# Editing an antibody against an ABC transporter substrate-binding protein

The binder covers a mostly helical surface of its target, the branched-chain amino acid ABC transporter substrate-binding protein from Bacillota. This surface mixes valines, leucines and aromatic rings with glutamines and charged side chains.

Target sequence: MSVIEKDKIDGIGKSKSNKELLFLITDHLDWSDERYHLVTLQDKINSYVLYIETEQFKEIYTDDEFDFFTIEIHFKYPIIEKCSQFLDVVAKQLGQYDIKISAQTN

Starting antibody Fv, heavy and light chains: VH: QVQLQESGPGLVKPSETLSLTCTVSGFSVSSHAWHWVRQAPGKGLEWLGVIYKSGKTDYNTPFTSRLTISVDTSKNQFSLKLSSVTAADTAVYYCARTEALMELHWGQGTLVTVSS VL: EIVLTQSPDFQSVTPKEKVTITCRASQSLLLGLHWYQQKPDQSPKLLIKHIYKLASGIPSRFSGSGSGTDFTLTINSLEAEDAATYYCQQTFDSPLTFGQGTKLEIK

In silico complex, binder last:
Amino acid sequence: MSVIEKDKIDGIGKSKSNKELLFLITDHLDWSDERYHLVTLQDKINSYVLYIETEQFKEIYTDDEFDFFTIEIHFKYPIIEKCSQFLDVVAKQLGQYDIKISAQTN
Amino acid sequence: QVQLQESGPGLVKPSETLSLTCTVSGFSVSSHAWHWVRQAPGKGLEWLGVIYKSGKTDYNTPFTSRLTISVDTSKNQFSLKLSSVTAADTAVYYCARTEALMELHWGQGTLVTVSS
Amino acid sequence: EIVLTQSPDFQSVTPKEKVTITCRASQSLLLGLHWYQQKPDQSPKLLIKHIYKLASGIPSRFSGSGSGTDFTLTINSLEAEDAATYYCQQTFDSPLTFGQGTKLEIK
Repeated sequence: MSVIEKDKIDGIGKSKSNKELLFLITDHLDWSDERYHLVTLQDKINSYVLYIETEQFKEIYTDDEFDFFTIEIHFKYPIIEKCSQFLDVVAKQLGQYDIKISAQTN
Repeated sequence: QVQLQESGPGLVKPSETLSLTCTVSGFSVSSHAWHWVRQAPGKGLEWLGVIYKSGKTDYNTPFTSRLTISVDTSKNQFSLKLSSVTAADTAVYYCARTEALMELHWGQGTLVTVSS
Repeated sequence: EIVLTQSPDFQSVTPKEKVTITCRASQSLLLGLHWYQQKPDQSPKLLIKHIYKLASGIPSRFSGSGSGTDFTLTINSLEAEDAATYYCQQTFDSPLTFGQGTKLEIK
């Protein structure tokens, strides 16, 4: 499962140490088509946000309460400056909804 | 499907407080961010402010001293209060919902006229 | 705050012709730009989200393009029902802002 499959969650798990619910995005795309990549990533993030906002995670985690949510993005390829700027804006906006963004390159 | 319905007095006297309520169905008012937008006759759309799930508010700069947006979870409603109104506040007022980074989903709108 | 400037303010056009409406932002928006259609006495209706993505139920004659600060709404073969006012709107940063609108009339 990966970033191009917006209807699927690539990974989900609760934290052992706090009331965090962690979501994984696996981003396998290179940056040869920057616009396509950013739109694809935004669509995937939006799908996760919708899942969180409609509380669909309660079907799995029926008795848990979470203080915040983290969307962690694992990039196969080094991110470009446009992507870093995009993620900074997304992190700022999502923070108003207790949703954090983190990113790493594998 | 989600429905948003504005309600409140259609006529408000100058210097008084304009008070509107948006009734939410299909979603919990505690689960989303809620906006107010208005449109004066013959003018464009003007964003007024938002209340987030956390209860934090963010108001457009011209309205920071006059605007209050609040939530009533027991009635599944959110509301707008705009103090010290003048004829310039005559407009159609819309409530709206958003998910993070997404587009607004609008209510039907309600005309409020400020007149003596 | 981010200012959105639309052009033109008004356009009278013939059915079947191509129409373009531009929206210029005072700073880069990345993907946070949307287009709405508003007919008289109606609430705004979403046409295009995230610059390019056609909203559900919107005819394929509508399309969006642009990047950074310059964005365009295109109607490839204008229909009489497309007479309306069109607004761009940004969700990049608070406060959320709208363009001043473009009124489209059919000749």

Numbering runs sequentially along each chain rather than by an antibody scheme. Every structure and outcome here comes from prediction, not measurement. Each variant is compared with its parent, the best design so far.

## 1. Heavy K53I

Heavy Lys53, in CDR-H2, forms a salt bridge with target Glu53 and rests against target Tyr97. Does K53I strengthen the binder's hold?

No, predicted binding weakens. With no reliable pose for the variant, we can only infer that a short, uncharged side chain cannot replace lysine.

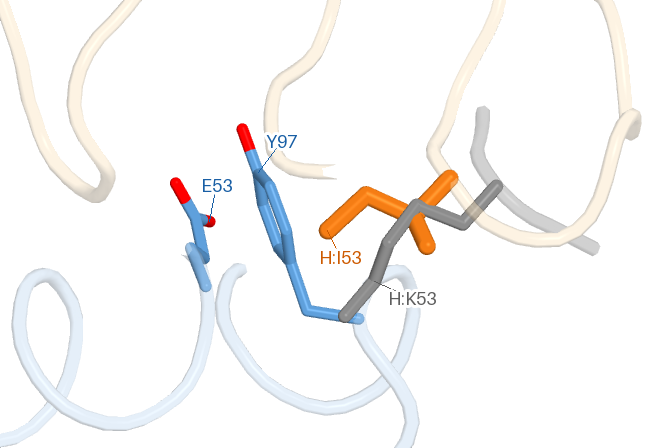
Heavy K53I, with the old side chain gray, the new one orange, and target Glu53 and Tyr97 blue. Dashes in these pictures mark polar contacts in a single prediction; the text goes by what most predictions agree on, which may be fewer bonds.

## 2. Heavy Y52R

Neighboring heavy Tyr52 lies against target Gln96 and Tyr97. Does Y52R undermine what the parent does well?

Yes, predicted binding suffers. The new arrangement is uncertain, but flexible arginine may be a poor substitute for a flat ring.

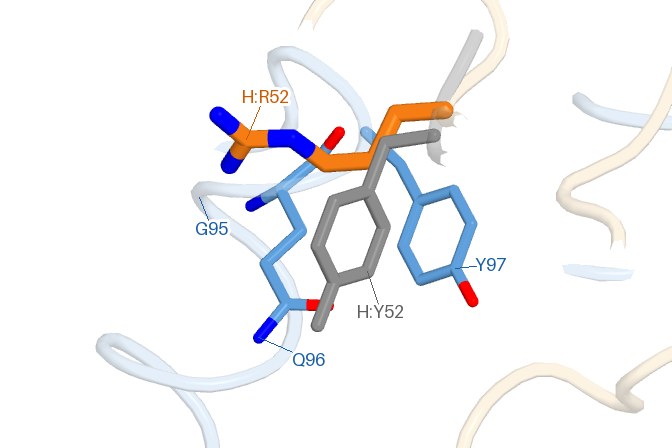
Heavy Y52R with target Gly95, Gln96 and Tyr97.

## 3. Light D93Q

Light Asp93, in CDR-L3, makes a salt bridge with target Lys92. Does the D93Q variant bind more tightly?

No, it is predicted to bind less tightly. No dependable pose emerges, though losing the negative charge is a plausible cause.

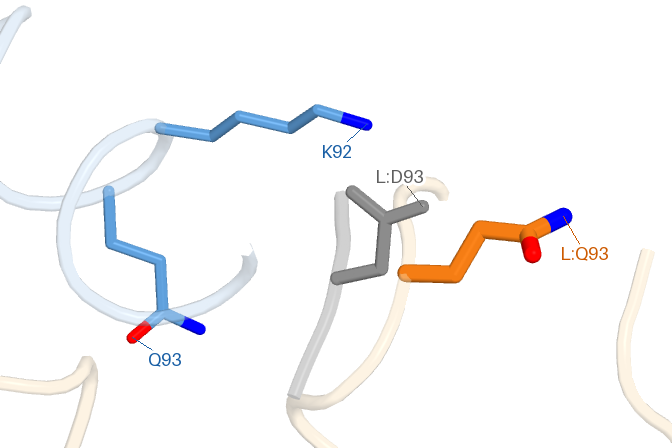
Light D93Q with target Lys92 and Gln93.

## 4. Light D93N

Asparagine keeps the shape of light Asp93 without the charge that pairs with target Lys92. Is D93N bad news for binding?

Yes, the prediction is worse, and the pose is again uncertain. Both neutral amides fall short, suggesting that charge matters in this parent.

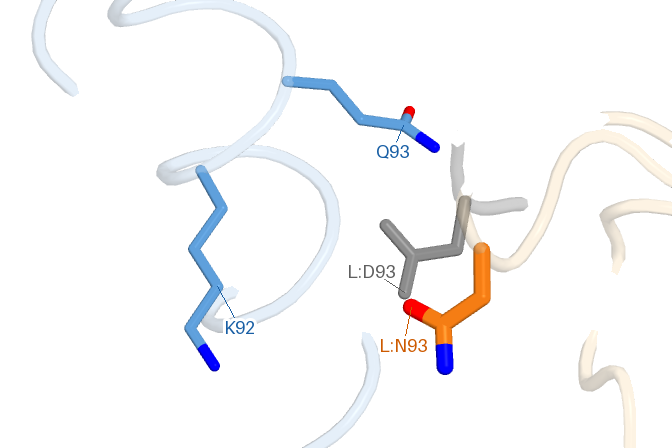
Light D93N with target Lys92 and Gln93.

## 5. Light L30F

Light Leu30, in CDR-L1, touches target Phe86. How does binding shift, if at all, with L30F?

Predicted binding shifts downward. The ring may be too bulky, but there is no trustworthy pose to check. The starting design remains the parent.

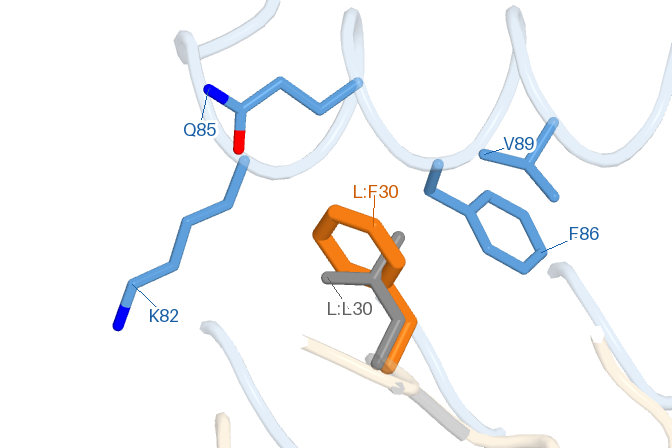
Light L30F with target Lys82, Gln85, Phe86 and Val89.

## 6. Light G32F

Light Gly32, also in CDR-L1, has no lasting contact with the target. Does G32F strengthen the hold?

Yes, predicted binding is far stronger. The ring meets target Phe86, Val89, Val90 and Gln93, probably filling a gap over a largely hydrophobic patch. CDR-H3 also engages: heavy Thr98 touches target Tyr97, heavy Met102 touches target Gln93, and the heavy Ala100 backbone hydrogen-bonds to target Glu53. This variant becomes the parent.

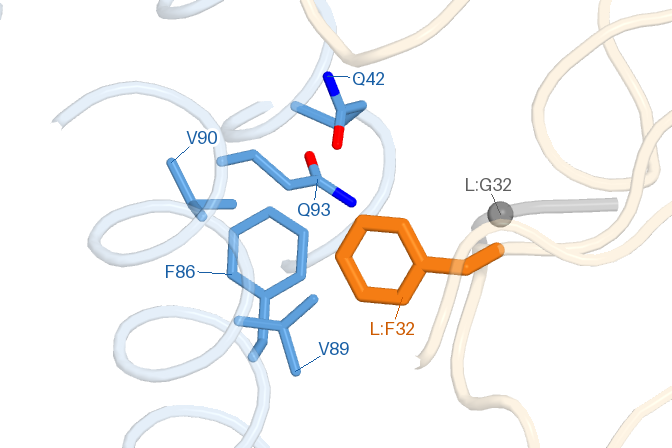
Light G32F with target Phe86, Val89, Val90 and Gln93.

## 7. Heavy A100P

Heavy Ala100 now makes that backbone hydrogen bond to target Glu53. Does A100P undermine the parent?

Yes, predicted binding falls sharply. Proline finds no stable contact, and heavy Thr98 leaves target Tyr97. Proline lacks a backbone NH and restricts the loop, either of which could explain the loss.

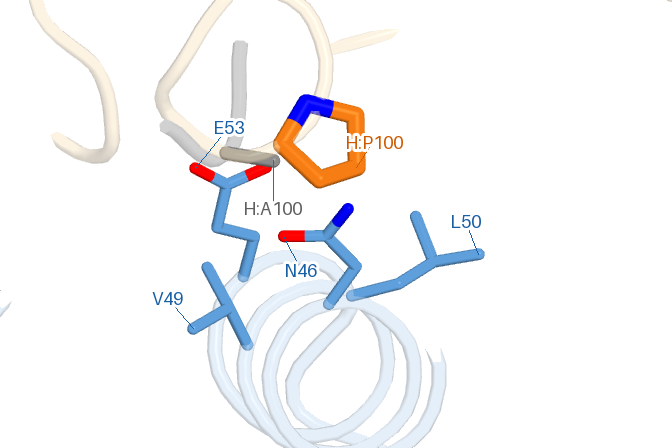
Heavy A100P with target Asn46, Val49, Leu50 and Glu53.

## 8. Heavy E99Y

Heavy Glu99, in CDR-H3, sits near another negative charge, target Glu53. Does the E99Y variant bind more tightly?

No, about as tightly in the model, so the parent stays. Tyrosine only grazes target Glu53, which gains a contact with heavy His32 but loses its bond to heavy Ala100. That loss may offset any relief from repulsion.

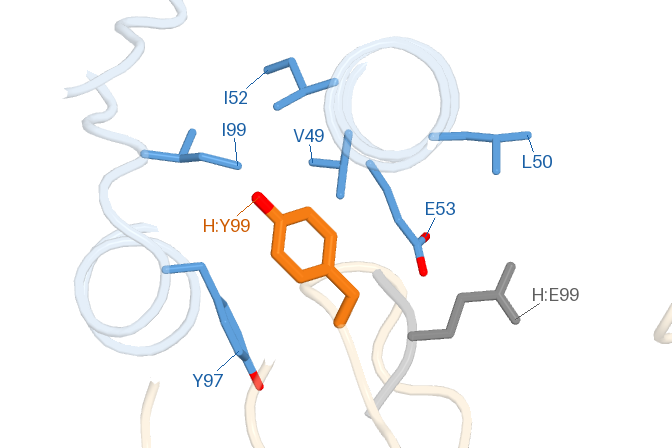
Heavy E99Y with target Val49, Leu50, Glu53 and Tyr97.

## 9. Heavy K53N

In this parent, heavy Lys53 lies on target Tyr97 and forms a salt bridge with target Asp98. Is K53N bad news?

Yes, binding is expected to weaken. Asparagine merely brushes target Glu53 and Tyr97. Heavy His32 and Tyr52 gain contacts, while heavy Thr98, heavy Ala100 and light Leu30 lose some. As with isoleucine, the missing length and charge may be responsible.

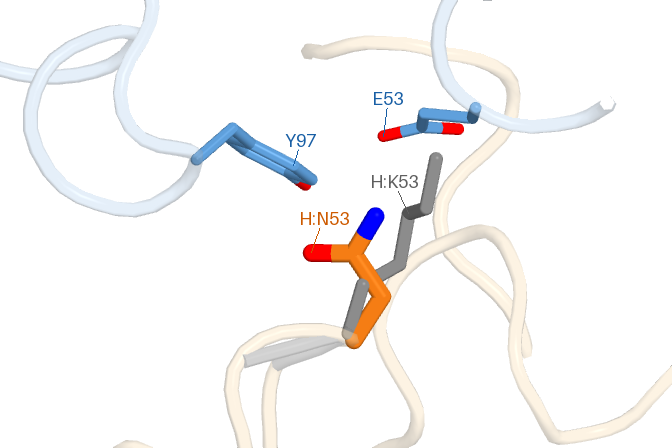
Heavy K53N with target Glu53 and Tyr97, the old binder overlaid on the new pose.

## 10. Heavy A33P

Heavy Ala33, in CDR-H1, touches target Tyr97. Which way, if any, does A33P move binding?

Predicted binding moves upward. Proline contacts both target Gln96 and Tyr97, heavy Phe27 reaches target Glu53 and Thr54, and heavy His32 hydrogen-bonds to target Glu53. Heavy Thr98, heavy Ala100 and light Leu31 each give up an interaction. The compact ring may add contact while steadying the loop. This variant, which retains light G32F, becomes the parent.

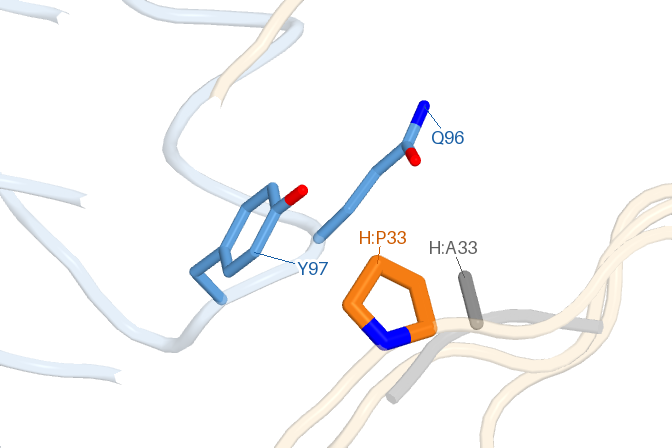
Heavy A33P with target Gln96 and Tyr97.

## 11. Heavy A100P

Heavy Ala100 now touches target Asn46 and Val49, and its backbone hydrogen-bonds to target Tyr97. Does A100P strengthen the hold in this setting?

No, modelled binding weakens. Proline meets target Val49, Glu53 and Tyr97 but lacks the hydrogen bond. Despite new polar contacts elsewhere, heavy Phe27 leaves target Glu53 and Thr54, and heavy Lys53 loses a backbone bond to target Gln96. Proline again seems ill suited to this loop position.

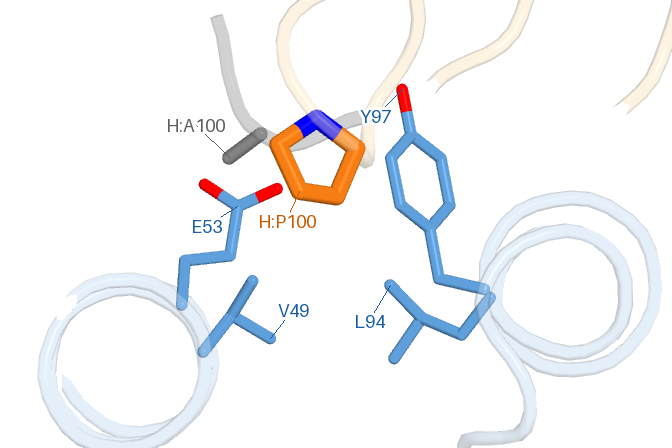
Heavy A100P with target Val49, Glu53, Leu94 and Tyr97, the old binder overlaid on the new pose.

## 12. Light F92Y

Light Phe92, in CDR-L3, covers target Val89. Does F92Y undermine the parent?

No, it keeps pace in the prediction, though it is not carried forward. Tyrosine still covers target Val89, so the hydroxyl seems tolerated. Heavy Leu101 picks up target Val90, while heavy Phe27 releases target Thr54.

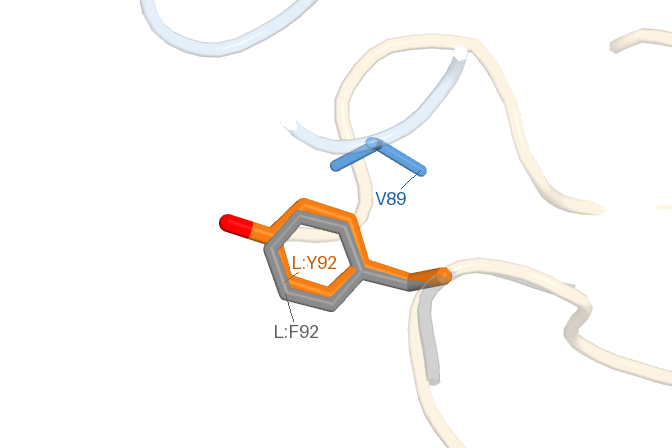
Light F92Y with target Val89.

## 13. Heavy K53R

Heavy Lys53 rests on target Tyr97 and shares a backbone-to-backbone hydrogen bond with target Gln96. Does the K53R variant bind more tightly?

No, predicted binding is about level, and lysine stays. Arginine keeps both contacts and adds a salt bridge to target Asp98 without evident benefit. Either long, positive side chain appears to serve.

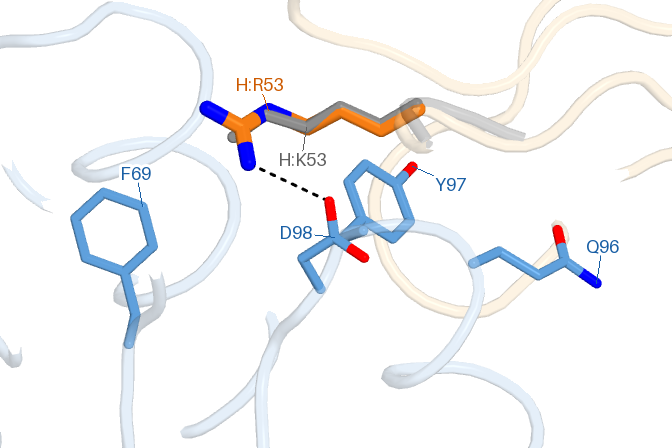
Heavy K53R with target Phe69, Gln96, Tyr97 and Asp98.

## 14. Light F92I

Return to light Phe92 and its contact with target Val89. Is F92I bad news?

Yes, computed binding declines. Isoleucine still touches target Val89, so the local contact does not explain the result. The heavy chain gains contacts with target Tyr97 and Asp98 but loses others at target Thr54 and Gln96. An aromatic ring here may help orient the whole binder.

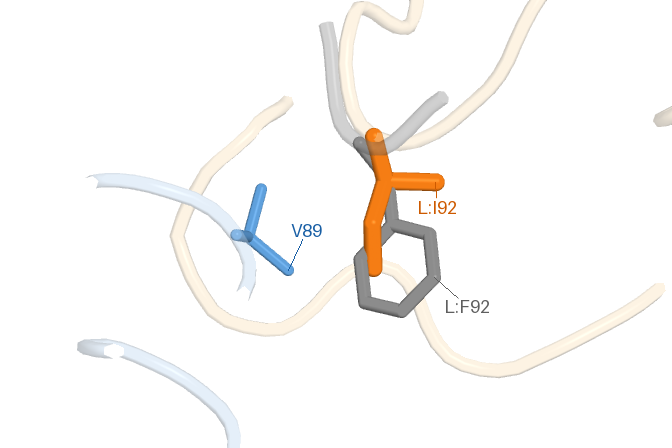
Light F92I with target Val89.

## 15. Light F32Y

Light Phe32 nestles against target Phe86, Val89, Val90 and Gln93. How does binding shift, if at all, with F32Y?

Predicted binding drops steeply. Tyrosine hydrogen-bonds to target Gln42 but keeps only Val89 of the earlier target contacts, and CDR-H1 loses interactions with target Glu53 and Gln96. Accommodating the hydroxyl probably pulls the ring off its patch.

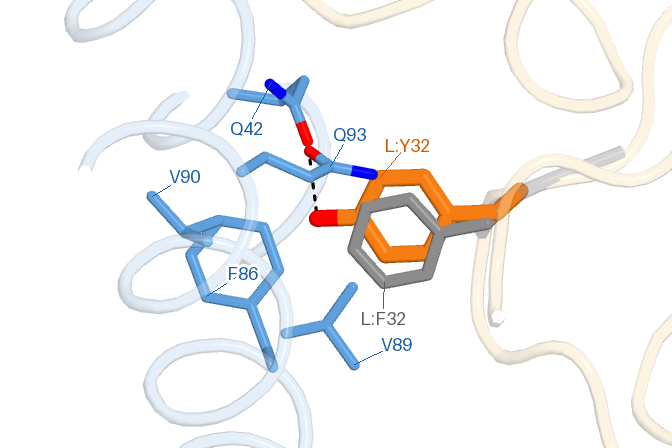
Light F32Y with target Gln42, Phe86, Val89, Val90 and Gln93.

## 16. Heavy H35Y

Heavy His35, in CDR-H1, only skims target Gln96. Does H35Y strengthen the hold?

No, predicted binding weakens. Tyrosine makes no consistent target contact. Salt bridges form elsewhere, but heavy His32 loses its bond to target Glu53, and heavy Pro33 and Lys53 lose contacts with target Gln96. The larger ring may displace its neighbors.

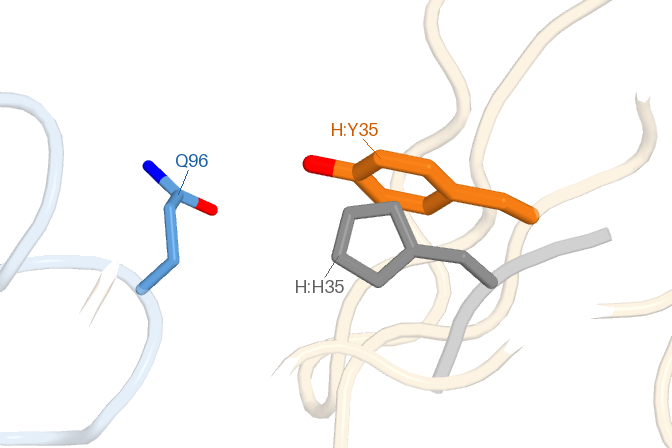
Heavy H35Y with target Gln96.

## 17. Heavy S54Y

Heavy Ser54, in CDR-H2, scarcely reaches target Asp98. Does S54Y undermine the parent?

Yes, modelled binding worsens. Tyrosine leans on target Asp98 and hydrogen-bonds to it, and light Asp93 regains its salt bridge. However, the hydrogen bonds from heavy Lys53 to target Gln96 and from heavy Thr98 to target Tyr97 disappear, apparently outweighing those gains.

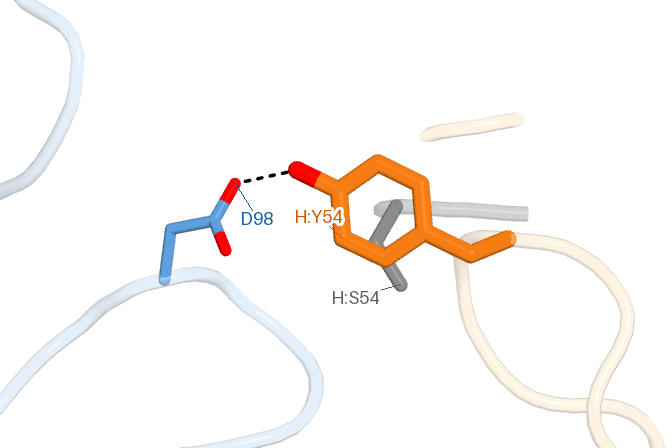
Heavy S54Y with target Asp98.

## 18. Heavy P33L

Heavy Pro33 sits against target Gln96 and Tyr97. Does the P33L variant bind more tightly?

No, less tightly by prediction. Leucine touches the same residues and CDR-H3 gains contacts, but heavy Phe27 and His32 lose interactions with target Glu53, and heavy Lys53 loses its backbone bond. Proline's advantage therefore seems to lie in shaping the loop.

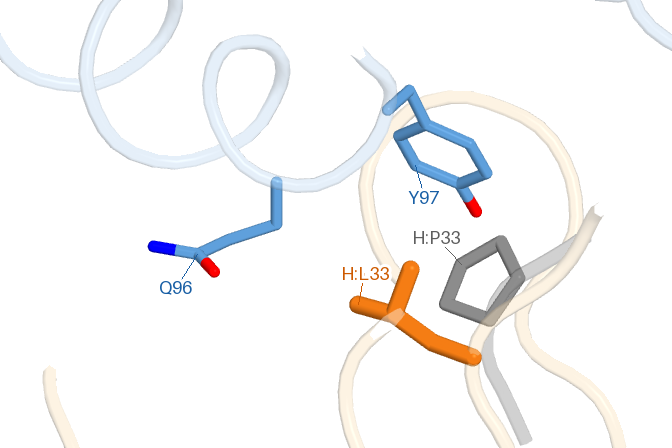
Heavy P33L with target Gln96 and Tyr97.

## What this target wants

The best design carries light G32F and heavy A33P. It has a confidently modelled interface and is predicted to bind far better than the start.

Final sequence: VH: QVQLQESGPGLVKPSETLSLTCTVSGFSVSSHPWHWVRQAPGKGLEWLGVIYKSGKTDYNTPFTSRLTISVDTSKNQFSLKLSSVTAADTAVYYCARTEALMELHWGQGTLVTVSS VL: EIVLTQSPDFQSVTPKEKVTITCRASQSLLLFLHWYQQKPDQSPKLLIKHIYKLASGIPSRFSGSGSGTDFTLTINSLEAEDAATYYCQQTFDSPLTFGQGTKLEIK

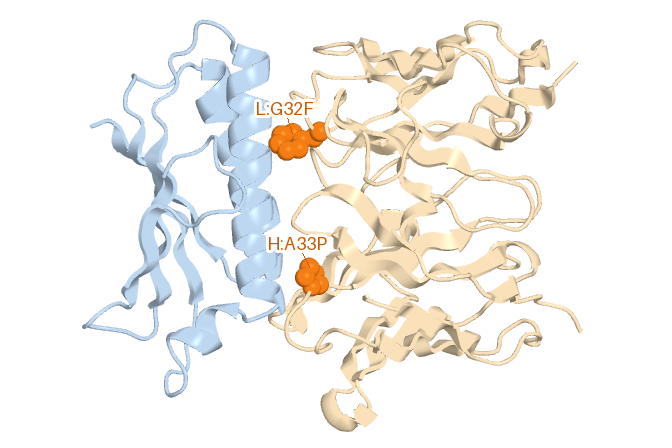
The final complex, with the target pale blue, the binder pale orange and the changed side chains as orange spheres.

The predictions favor, above all, a nonpolar ring at light 32 against target Phe86, Val89, Val90 and Gln93. Around it, they prefer leucine at light 30 and either phenylalanine or tyrosine at light 92. Aspartate at light 93 beats neutral amides in the starting design, although its salt bridge is absent from the final model.

Around target Gln96 and Tyr97, they favor proline at heavy 33, tyrosine at heavy 52, lysine or arginine at heavy 53, and alanine at heavy 100, whose backbone forms a hydrogen bond.

They disfavor a hydroxyl on the light 32 ring, proline at heavy 100, short neutral residues at heavy 53, and tyrosine at heavy 35 or 54. An added salt bridge or hydrogen bond does not by itself improve predicted binding, so weigh each against the contacts it displaces.